# A helical minibinder against a DegV family protein

The starting design is a 71-residue, three-helix minibinder against a DegV family protein from Saccharomonospora. Its first two helices lie along a helix near the start of the target chain, and its third reaches a separate patch. All structures and effects described here are computed predictions, not measurements.

Target sequence: ARAAAAGAAPERVVEAAERRASSAEELIYVDTLEYLRRGGRIGAASALLGGALSIRPVLTVREGEVAPMARIPGTKRALNRLADLAADHAGDRPVDVAVACVTRSDREMTLIRRLRERIPRLNDIMLVEASTVIIAHVGPGALGVTVAPTL

Starting design: MTREELEEVFRRLQRRFARTSPTTLRIAMESVALIVGMLGDPESAERAYELFEEYSERFAAEFERREEAAQ

In silico complex, binder last:
Amino acid sequence: ARAAAAGAAPERVVEAAERRASSAEELIYVDTLEYLRRGGRIGAASALLGGALSIRPVLTVREGEVAPMARIPGTKRALNRLADLAADHAGDRPVDVAVACVTRSDREMTLIRRLRERIPRLNDIMLVEASTVIIAHVGPGALGVTVAPTL
Amino acid sequence: MTREELEEVFRRLQRRFARTSPTTLRIAMESVALIVGMLGDPESAERAYELFEEYSERFAAEFERREEAAQ
């Protein structure tokens, strides 16, 4: 209790919050790279261009920039791989998960179900809807998963 | 923690995560409310959650304006 009270100092609270957010892994599924390409935000993910028809990119976010993670044939397989990658990041640690959807569809609920199945120590999961501006950058079918350690 | 202290914490987090995704910044701000709540000070926890909601909306709007300007 005394140690917890000492941790209430504003600097200690900021440090703990920063550690949690900095430890978070963010993965993104997009239906297509075209929105990122046309908006000039494709970055290193351009390495995934030119794939076969129906290839679905999975990206990661590093310091606010998208980067390539995987190329998966088919939306269903890509969403399963997204959940597997999130679970790999989570490992055996207690984690919280945020699922971000751009346009509501059944995909986000399927993804949530897969995450619950695959993450051994899932404490909490929340659904966050992205803004219209974000849709312009990533496209309407995009889904994000962020895995952060539980406090 | 006072309202002023909490507001400074949220502004520091915004500055630190200004160019990350809105989800990551939201996680950072939620962490403040969770930490304050775990320390057993109900008035500070209630205040932190109120500010978390307020600042989440404010910073999301700022992120959107910045992204629109960059088009």

Residues belong to the binder unless marked as the target's. Each design modifies the running best, which at first is the starting design.

## The binder's ends and the target's last residue

Met1 rests on target Pro10, Arg19 grazes target Gly64, and Phe63 lies against target Ile134. With M1L, R19Q and F63I, does the binder hold on as well as before?

No, it is predicted to hold far less well, and it cannot be placed reliably. Reshaping two hydrophobic contacts may be responsible, but no single change can be blamed.

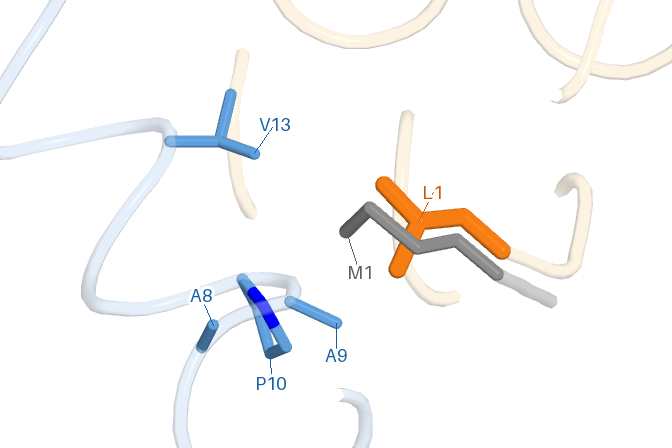
M1L beside target Ala8, Ala9, Pro10 and Val13, with the old side chain gray, the new one orange and target residues blue. The close-ups each come from a single predicted structure, whose polar contacts are dashed; only those that persist from model to model count as bonds in the text.

Met38, in helix 2, only brushes target Leu151. Does M38R raise, lower or preserve binding?

It raises predicted binding. Arg38 donates a hydrogen bond to the backbone of target Leu151, which methionine's side chain cannot do, and this probably helps. Elsewhere, Thr23 gains a hydrogen bond to target Glu26, Thr24 meets target Ala21, and Ile35 leaves target Ala16. M38R is carried forward.

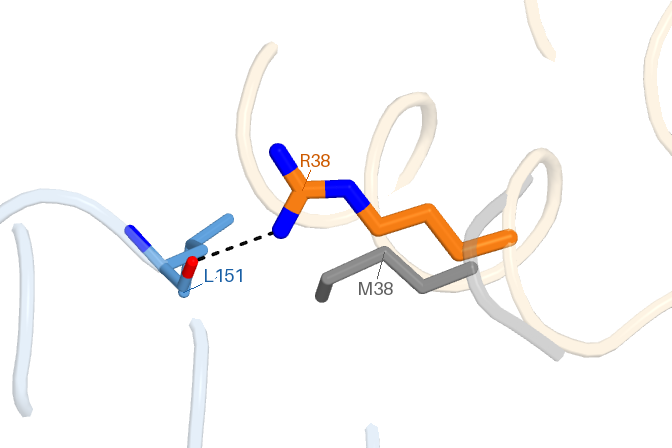
M38R beside target Leu151.

What happens to binding when R38I replaces the arginine bonded to target Leu151?

It likely falls sharply. Ile38 hardly reaches that leucine, and new contacts of Pro22 with target Ile134 and Ile35 with target Ala16 do not compensate. A short, branched side chain may suit this helical position poorly, besides losing the hydrogen bond.

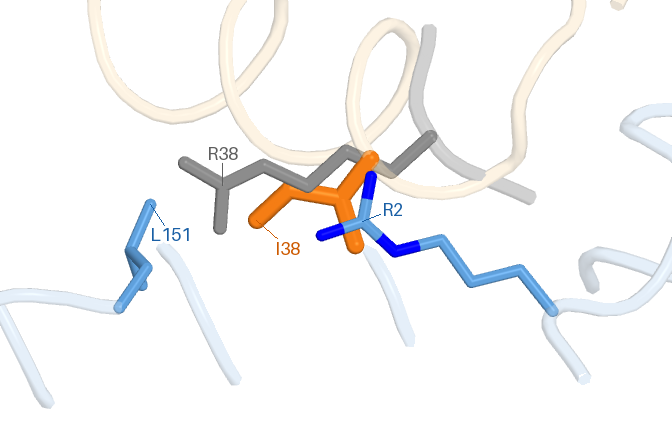
R38I with target Arg2 and Leu151.

## Along the target's first helix

Met1 touches target Pro10, Arg19 skims target Glu63 and Gly64, and Ala28 skims target Ala17 and Ala21. After M1V, R19K and A28V, does binding go down?

Yes, predicted binding drops steeply, with no dependable placement. Valine might crowd the target helix at position 28 or fall short at position 1.

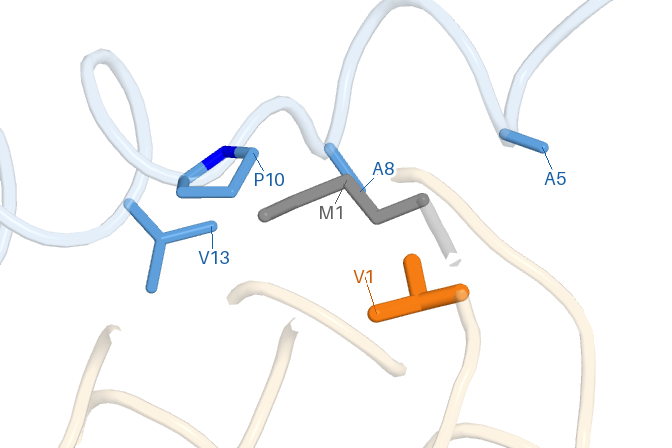
M1V near target Ala5, Ala8, Pro10 and Val13.

Ser31 sits against target Ala17 and hydrogen-bonds to target Arg20. Is S31T positive, negative or null for affinity?

Null, by prediction, so serine stays for now. Thr31 keeps both interactions and adds packing against target Arg20 and Leu151, while Ala28 settles on target Ala17. Arg38 loses its hydrogen bond, which may offset these gains.

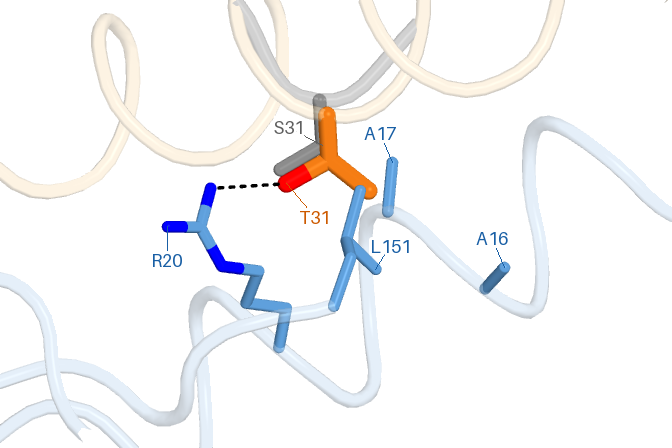
S31T among target Ala16, Ala17, Arg20 and Leu151.

## Helix 3 and the polar contacts

Phe59, in helix 3, has no lasting contact with the target. Does the F59H design hold on as well as the running best?

No, its predicted hold is far weaker. His59 has no lasting contact either, and Ile35 regains target Ala16, so the contacts do not explain the loss. Phenylalanine may support the binder's own fold.

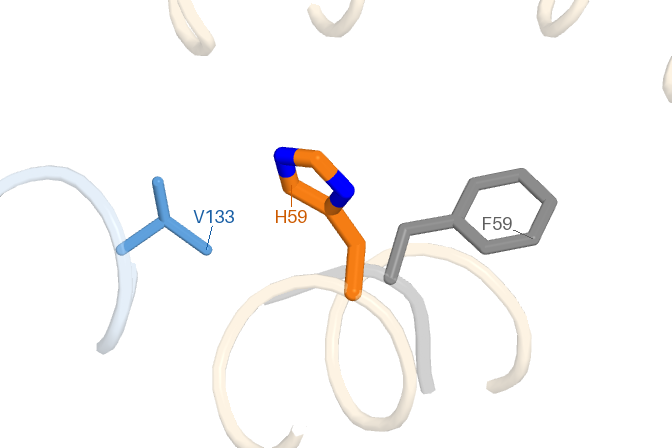
F59H near target Val133, with the old binder laid onto the new pose.

Leu13 touches target Ala17, and Ser21 hydrogen-bonds to target Glu26. Glu64 and Glu67 lie against target Val133, and Glu67 forms a salt bridge with target Arg41. Do L13Y, S21N, E64A and E67R raise, lower or preserve binding?

They greatly lower predicted binding, leaving the complex uncertain. Plausible causes include an arginine facing another arginine, and a bulky tyrosine where leucine fitted.

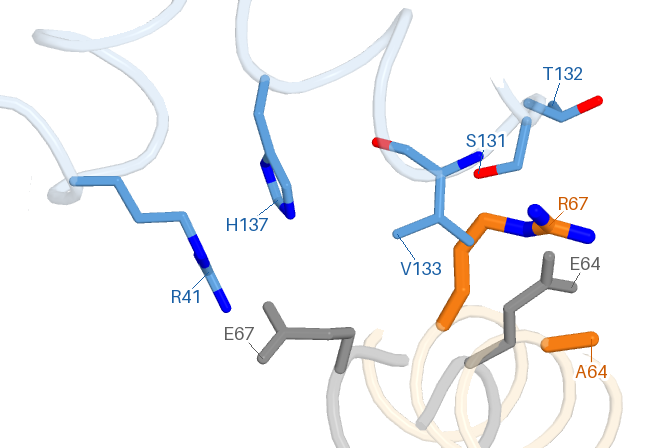
E67R and E64A near target Arg41, Ser131, Val133 and His137, with the variant laid onto the earlier pose.

## The face of helix 2 and its neighbours

Val9 touches target Val14, and Thr23 meets target Glu26 and Thr146. Ala28 grazes target Ala17 and Ala21, while Arg38 bonds to target Leu151. What happens to binding with V9I, T23G, A28G and R38F?

It is expected to plunge, and no trustworthy arrangement emerges. The changes remove hydrogen-bonding side chains, and the flexible glycines may loosen helix 2.

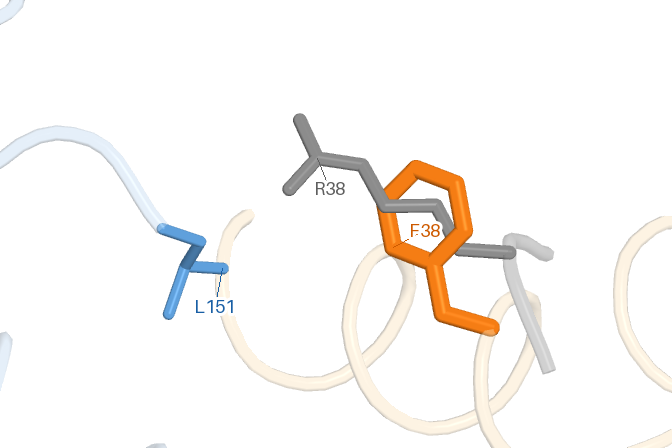
R38F beside target Leu151, with the variant laid onto the earlier pose.

Arg12 leans on target Val14, Leu34 and Arg38 meet target Leu151, and Glu64 touches target Val133. Does binding go down after R12K, L34I, R38D and E64R?

Yes, the predicted loss is large, and the binder's position is unresolved. The charge reversals are suspects, particularly since aspartate cannot donate arginine's hydrogen bond.

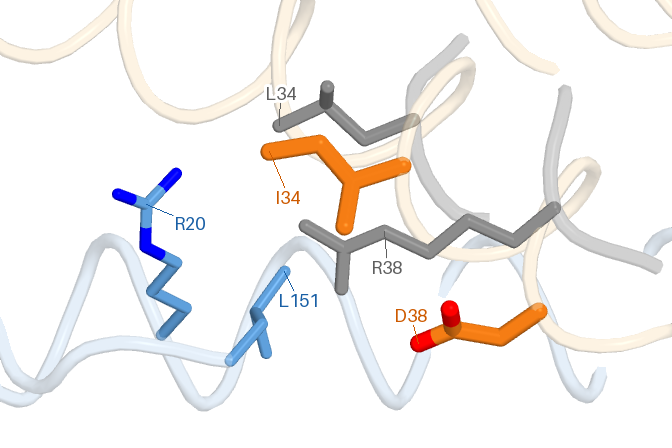
L34I and R38D near target Arg20 and Leu151.

Arg16 brushes target Glu18 and Ser22, Thr23 bonds to target Glu26, and Ala28 sits close to target Ala17 and Ala21. Are R16K, T23R and A28F together positive, negative or null for affinity?

Strongly negative, in the prediction, with no reliable contacts to inspect. Large side chains at positions 23 and 28 may hold helix 2 away from the target.

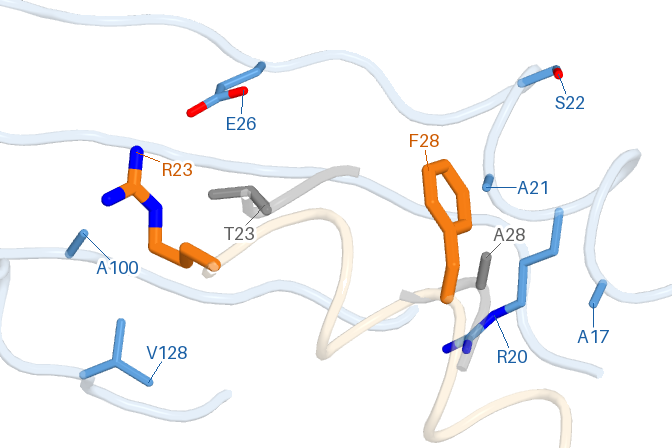
T23R and A28F near target Ala17, Arg20, Ala21 and Glu26, with the variant laid onto the earlier pose.

Glu5 touches target Pro10, Glu30 forms a salt bridge with target Arg20, Leu34 meets target Leu151, and Ile35 meets target Val13. With E5L, E30R, L34M and I35L, does the binder hold on as well?

No, its modelled grip is much weaker and its placement doubtful. Turning a salt bridge into a pair of positive charges is one likely contributor.

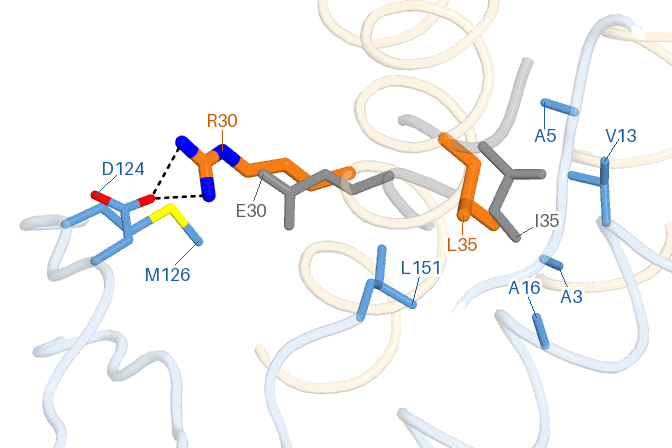
I35L and E30R with target Val13, Ala16, Asp124, Met126 and Leu151.

Thr23 contacts target Glu26 and Thr146, Thr24 touches target Ala21, and Ile35 touches target Val13. Glu67 pairs with target Arg41 and rests on target Val133. Do T23N, T24I, I35V and E67L raise, lower or preserve binding?

They raise predicted binding, and all are kept. Asn23 retains the hydrogen bond to target Glu26, while Ile24 and Val35 keep their predecessors' partners. Leu67 gives up the salt bridge but lies against target Arg41, Val133 and His137. Val36 now meets target Val13, Phe63 meets target Ile134, and Glu64 bonds to target Ser131. Better nonpolar coverage may explain the shared gain.

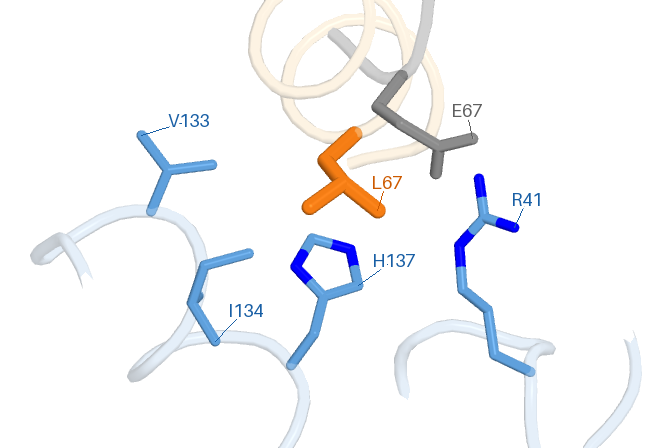
E67L among target Arg41, Val133, Ile134 and His137.

Leu13 covers target Ala17, Phe17 covers target Glu18 and Ala21, and Glu30 and Ser31 make polar contacts with target Arg20. What happens to binding with L13Q, F17I, E30R and S31A?

It likely goes far down, and no convincing complex forms. The design probably sacrifices both the hydrophobic cover of the target helix and the partners of its arginine.

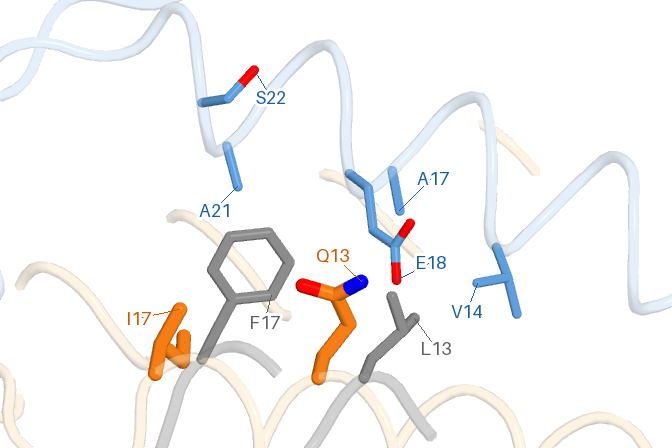
L13Q and F17I along target Val14, Ala17, Glu18, Ala21 and Ser22.

Thr20 grazes target Gly64, and Ile27 touches target Arg20, Ala21, Thr146 and Ala148. Ser31 meets target Ala17 and Arg20, while Ala33 has no regular target partner. Does binding go down after T20S, I27V, S31T and A33V?

No, predicted binding goes up, and this becomes the running best. Thr31 keeps the hydrogen bond and nestles against target Ala16, Ala17, Arg20 and Leu151. Val27 releases target Thr146, and Ser20 and Val33 add no contacts. Arg16 bonds to target Ser22, Met1 reaches target Ala8, and Leu39 reaches target Gly7. Since S31T alone is neutral in the earlier design, the gain probably depends on other changes.

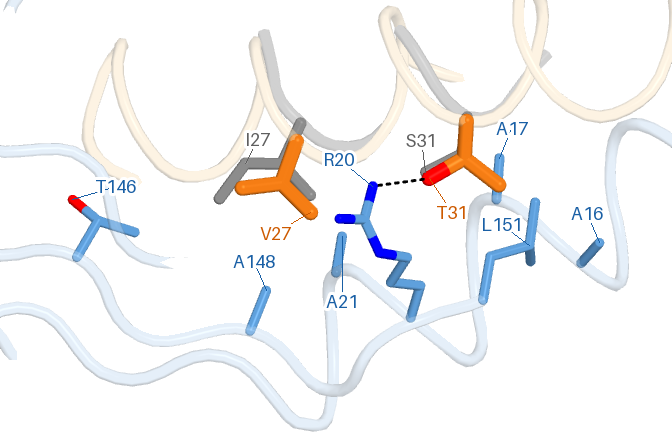
I27V and S31T among target Ala16, Ala17, Arg20, Ala21, Thr146, Ala148 and Leu151.

## Helix 1 and the rim

Met1 touches target Ala8 and Pro10, and Val9 touches target Pro10 and Val14. Glu30 now only skims target Arg20 and Met126, and Glu68 skims target Val133. Are M1F, V9I, E30T and E68H positive, negative or null for affinity?

Negative, by prediction. Phe1 and Ile9 both reach target Val13, Thr30 stays marginal, His68 has no lasting contact, and Leu39 leaves target Gly7. The added bulk may shift the fit, though the contacts give no clear cause.

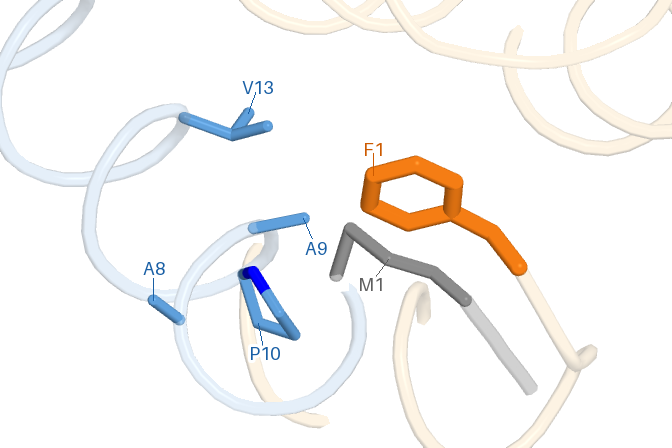
M1F beside target Ala8, Ala9, Pro10 and Val13.

Met1 rests on target Ala8 and Pro10, Arg12 forms a salt bridge with target Glu11, and Phe17 covers target Glu18 and Ala21. With M1E, R12P and F17D, does the binder still hold on as well?

No, it is predicted to hold far less well, without a settled position. Proline probably disrupts helix 1, and Asp17 may repel target Glu18.

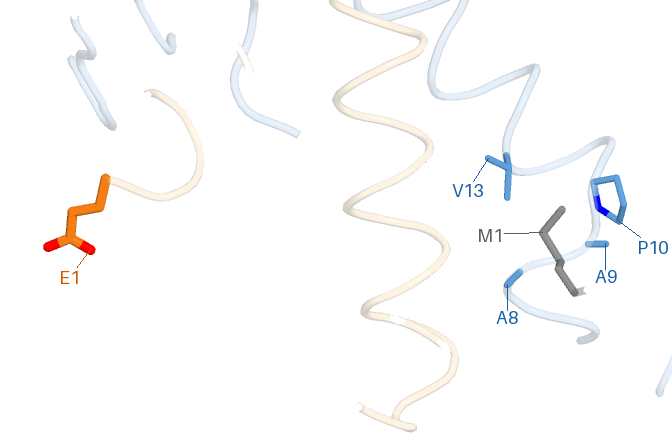
M1E near target Ala8, Ala9, Pro10 and Val13, with the variant laid onto the earlier pose.

Arg19, in a loop, now forms a salt bridge with target Glu63 and a backbone hydrogen bond with target Gly64. Does R19Q raise, lower or preserve binding?

It preserves predicted binding, and the running best keeps arginine. Gln19 only brushes those residues, which suggests that these loop interactions contribute little, perhaps because water competes for them.

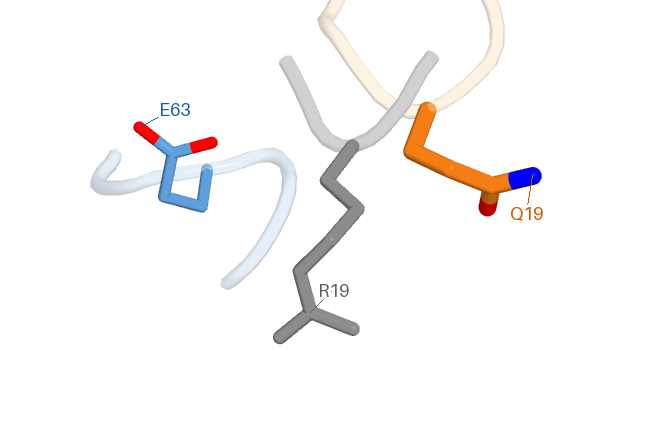
R19Q beside target Glu63.

In helix 3, Tyr49 and Phe52 have no persistent target contact, while Phe63 rests on target Ile134. What happens to binding with Y49E, F52R and F63Y?

It likely goes up, and all three changes are kept. Tyr63 stays on target Ile134, while Glu49 and Arg52 remain off the interface. Met1 shifts from target Ala8 to target Ala9, Leu39 leaves target Gly7, and Leu67 leaves target Arg41. These contacts do not explain the gain, which may arise within the binder's own fold.

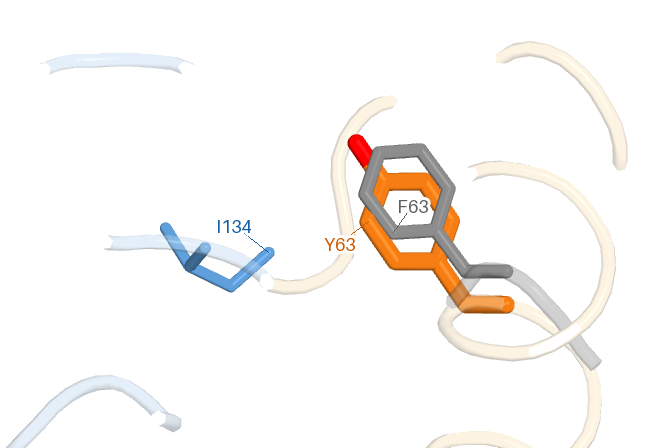
F63Y beside target Ile134.

## The whole interface

This last design is the best overall, with far better predicted binding than the start. It carries T20S, T23N, T24I, I27V, S31T, A33V, I35V, M38R, Y49E, F52R, F63Y and E67L.

Final design: MTREELEEVFRRLQRRFARSSPNILRVAMETVVLVVGRLGDPESAERAEELREEYSERFAAEYERRLEAAQ

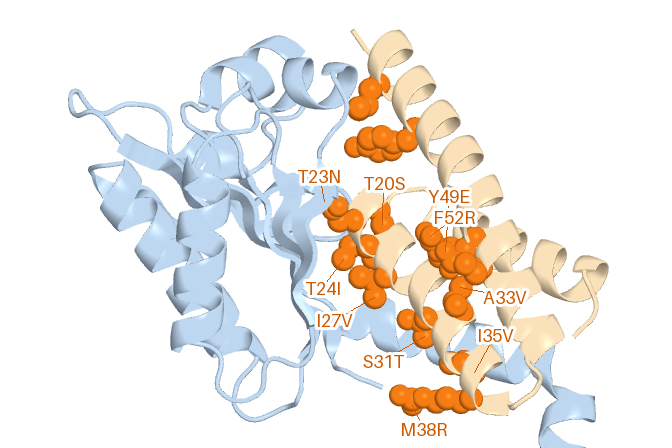
The final complex, with the target pale blue, the binder pale orange and side chains that differ from the start as orange spheres.

The predictions favor a close hydrophobic cover over the target's first helix, from its Pro10 to its Ala21. Met1, Val9, Leu13 and Phe17 supply one side, and Ile24, Val27, Val32, Val35 and Val36 the other. Around this cover they favor polar partners: Arg12 for target Glu11, Ser21 and Asn23 for target Glu26, and a small hydroxyl side chain at position 31 for target Arg20. On helix 3, they favor an aromatic ring at position 63 against target Ile134, and leucine at 67 against target Val133 and His137.

Single changes give the firmest support to arginine at 38, beside target Leu151, and to phenylalanine over histidine at 59. The other warnings come from combined changes and are less certain: avoid positive charges facing target Arg20 or Arg41, bulky side chains at 23 and 28, polar replacements at 13 and 17, and new glycines or prolines within the helices.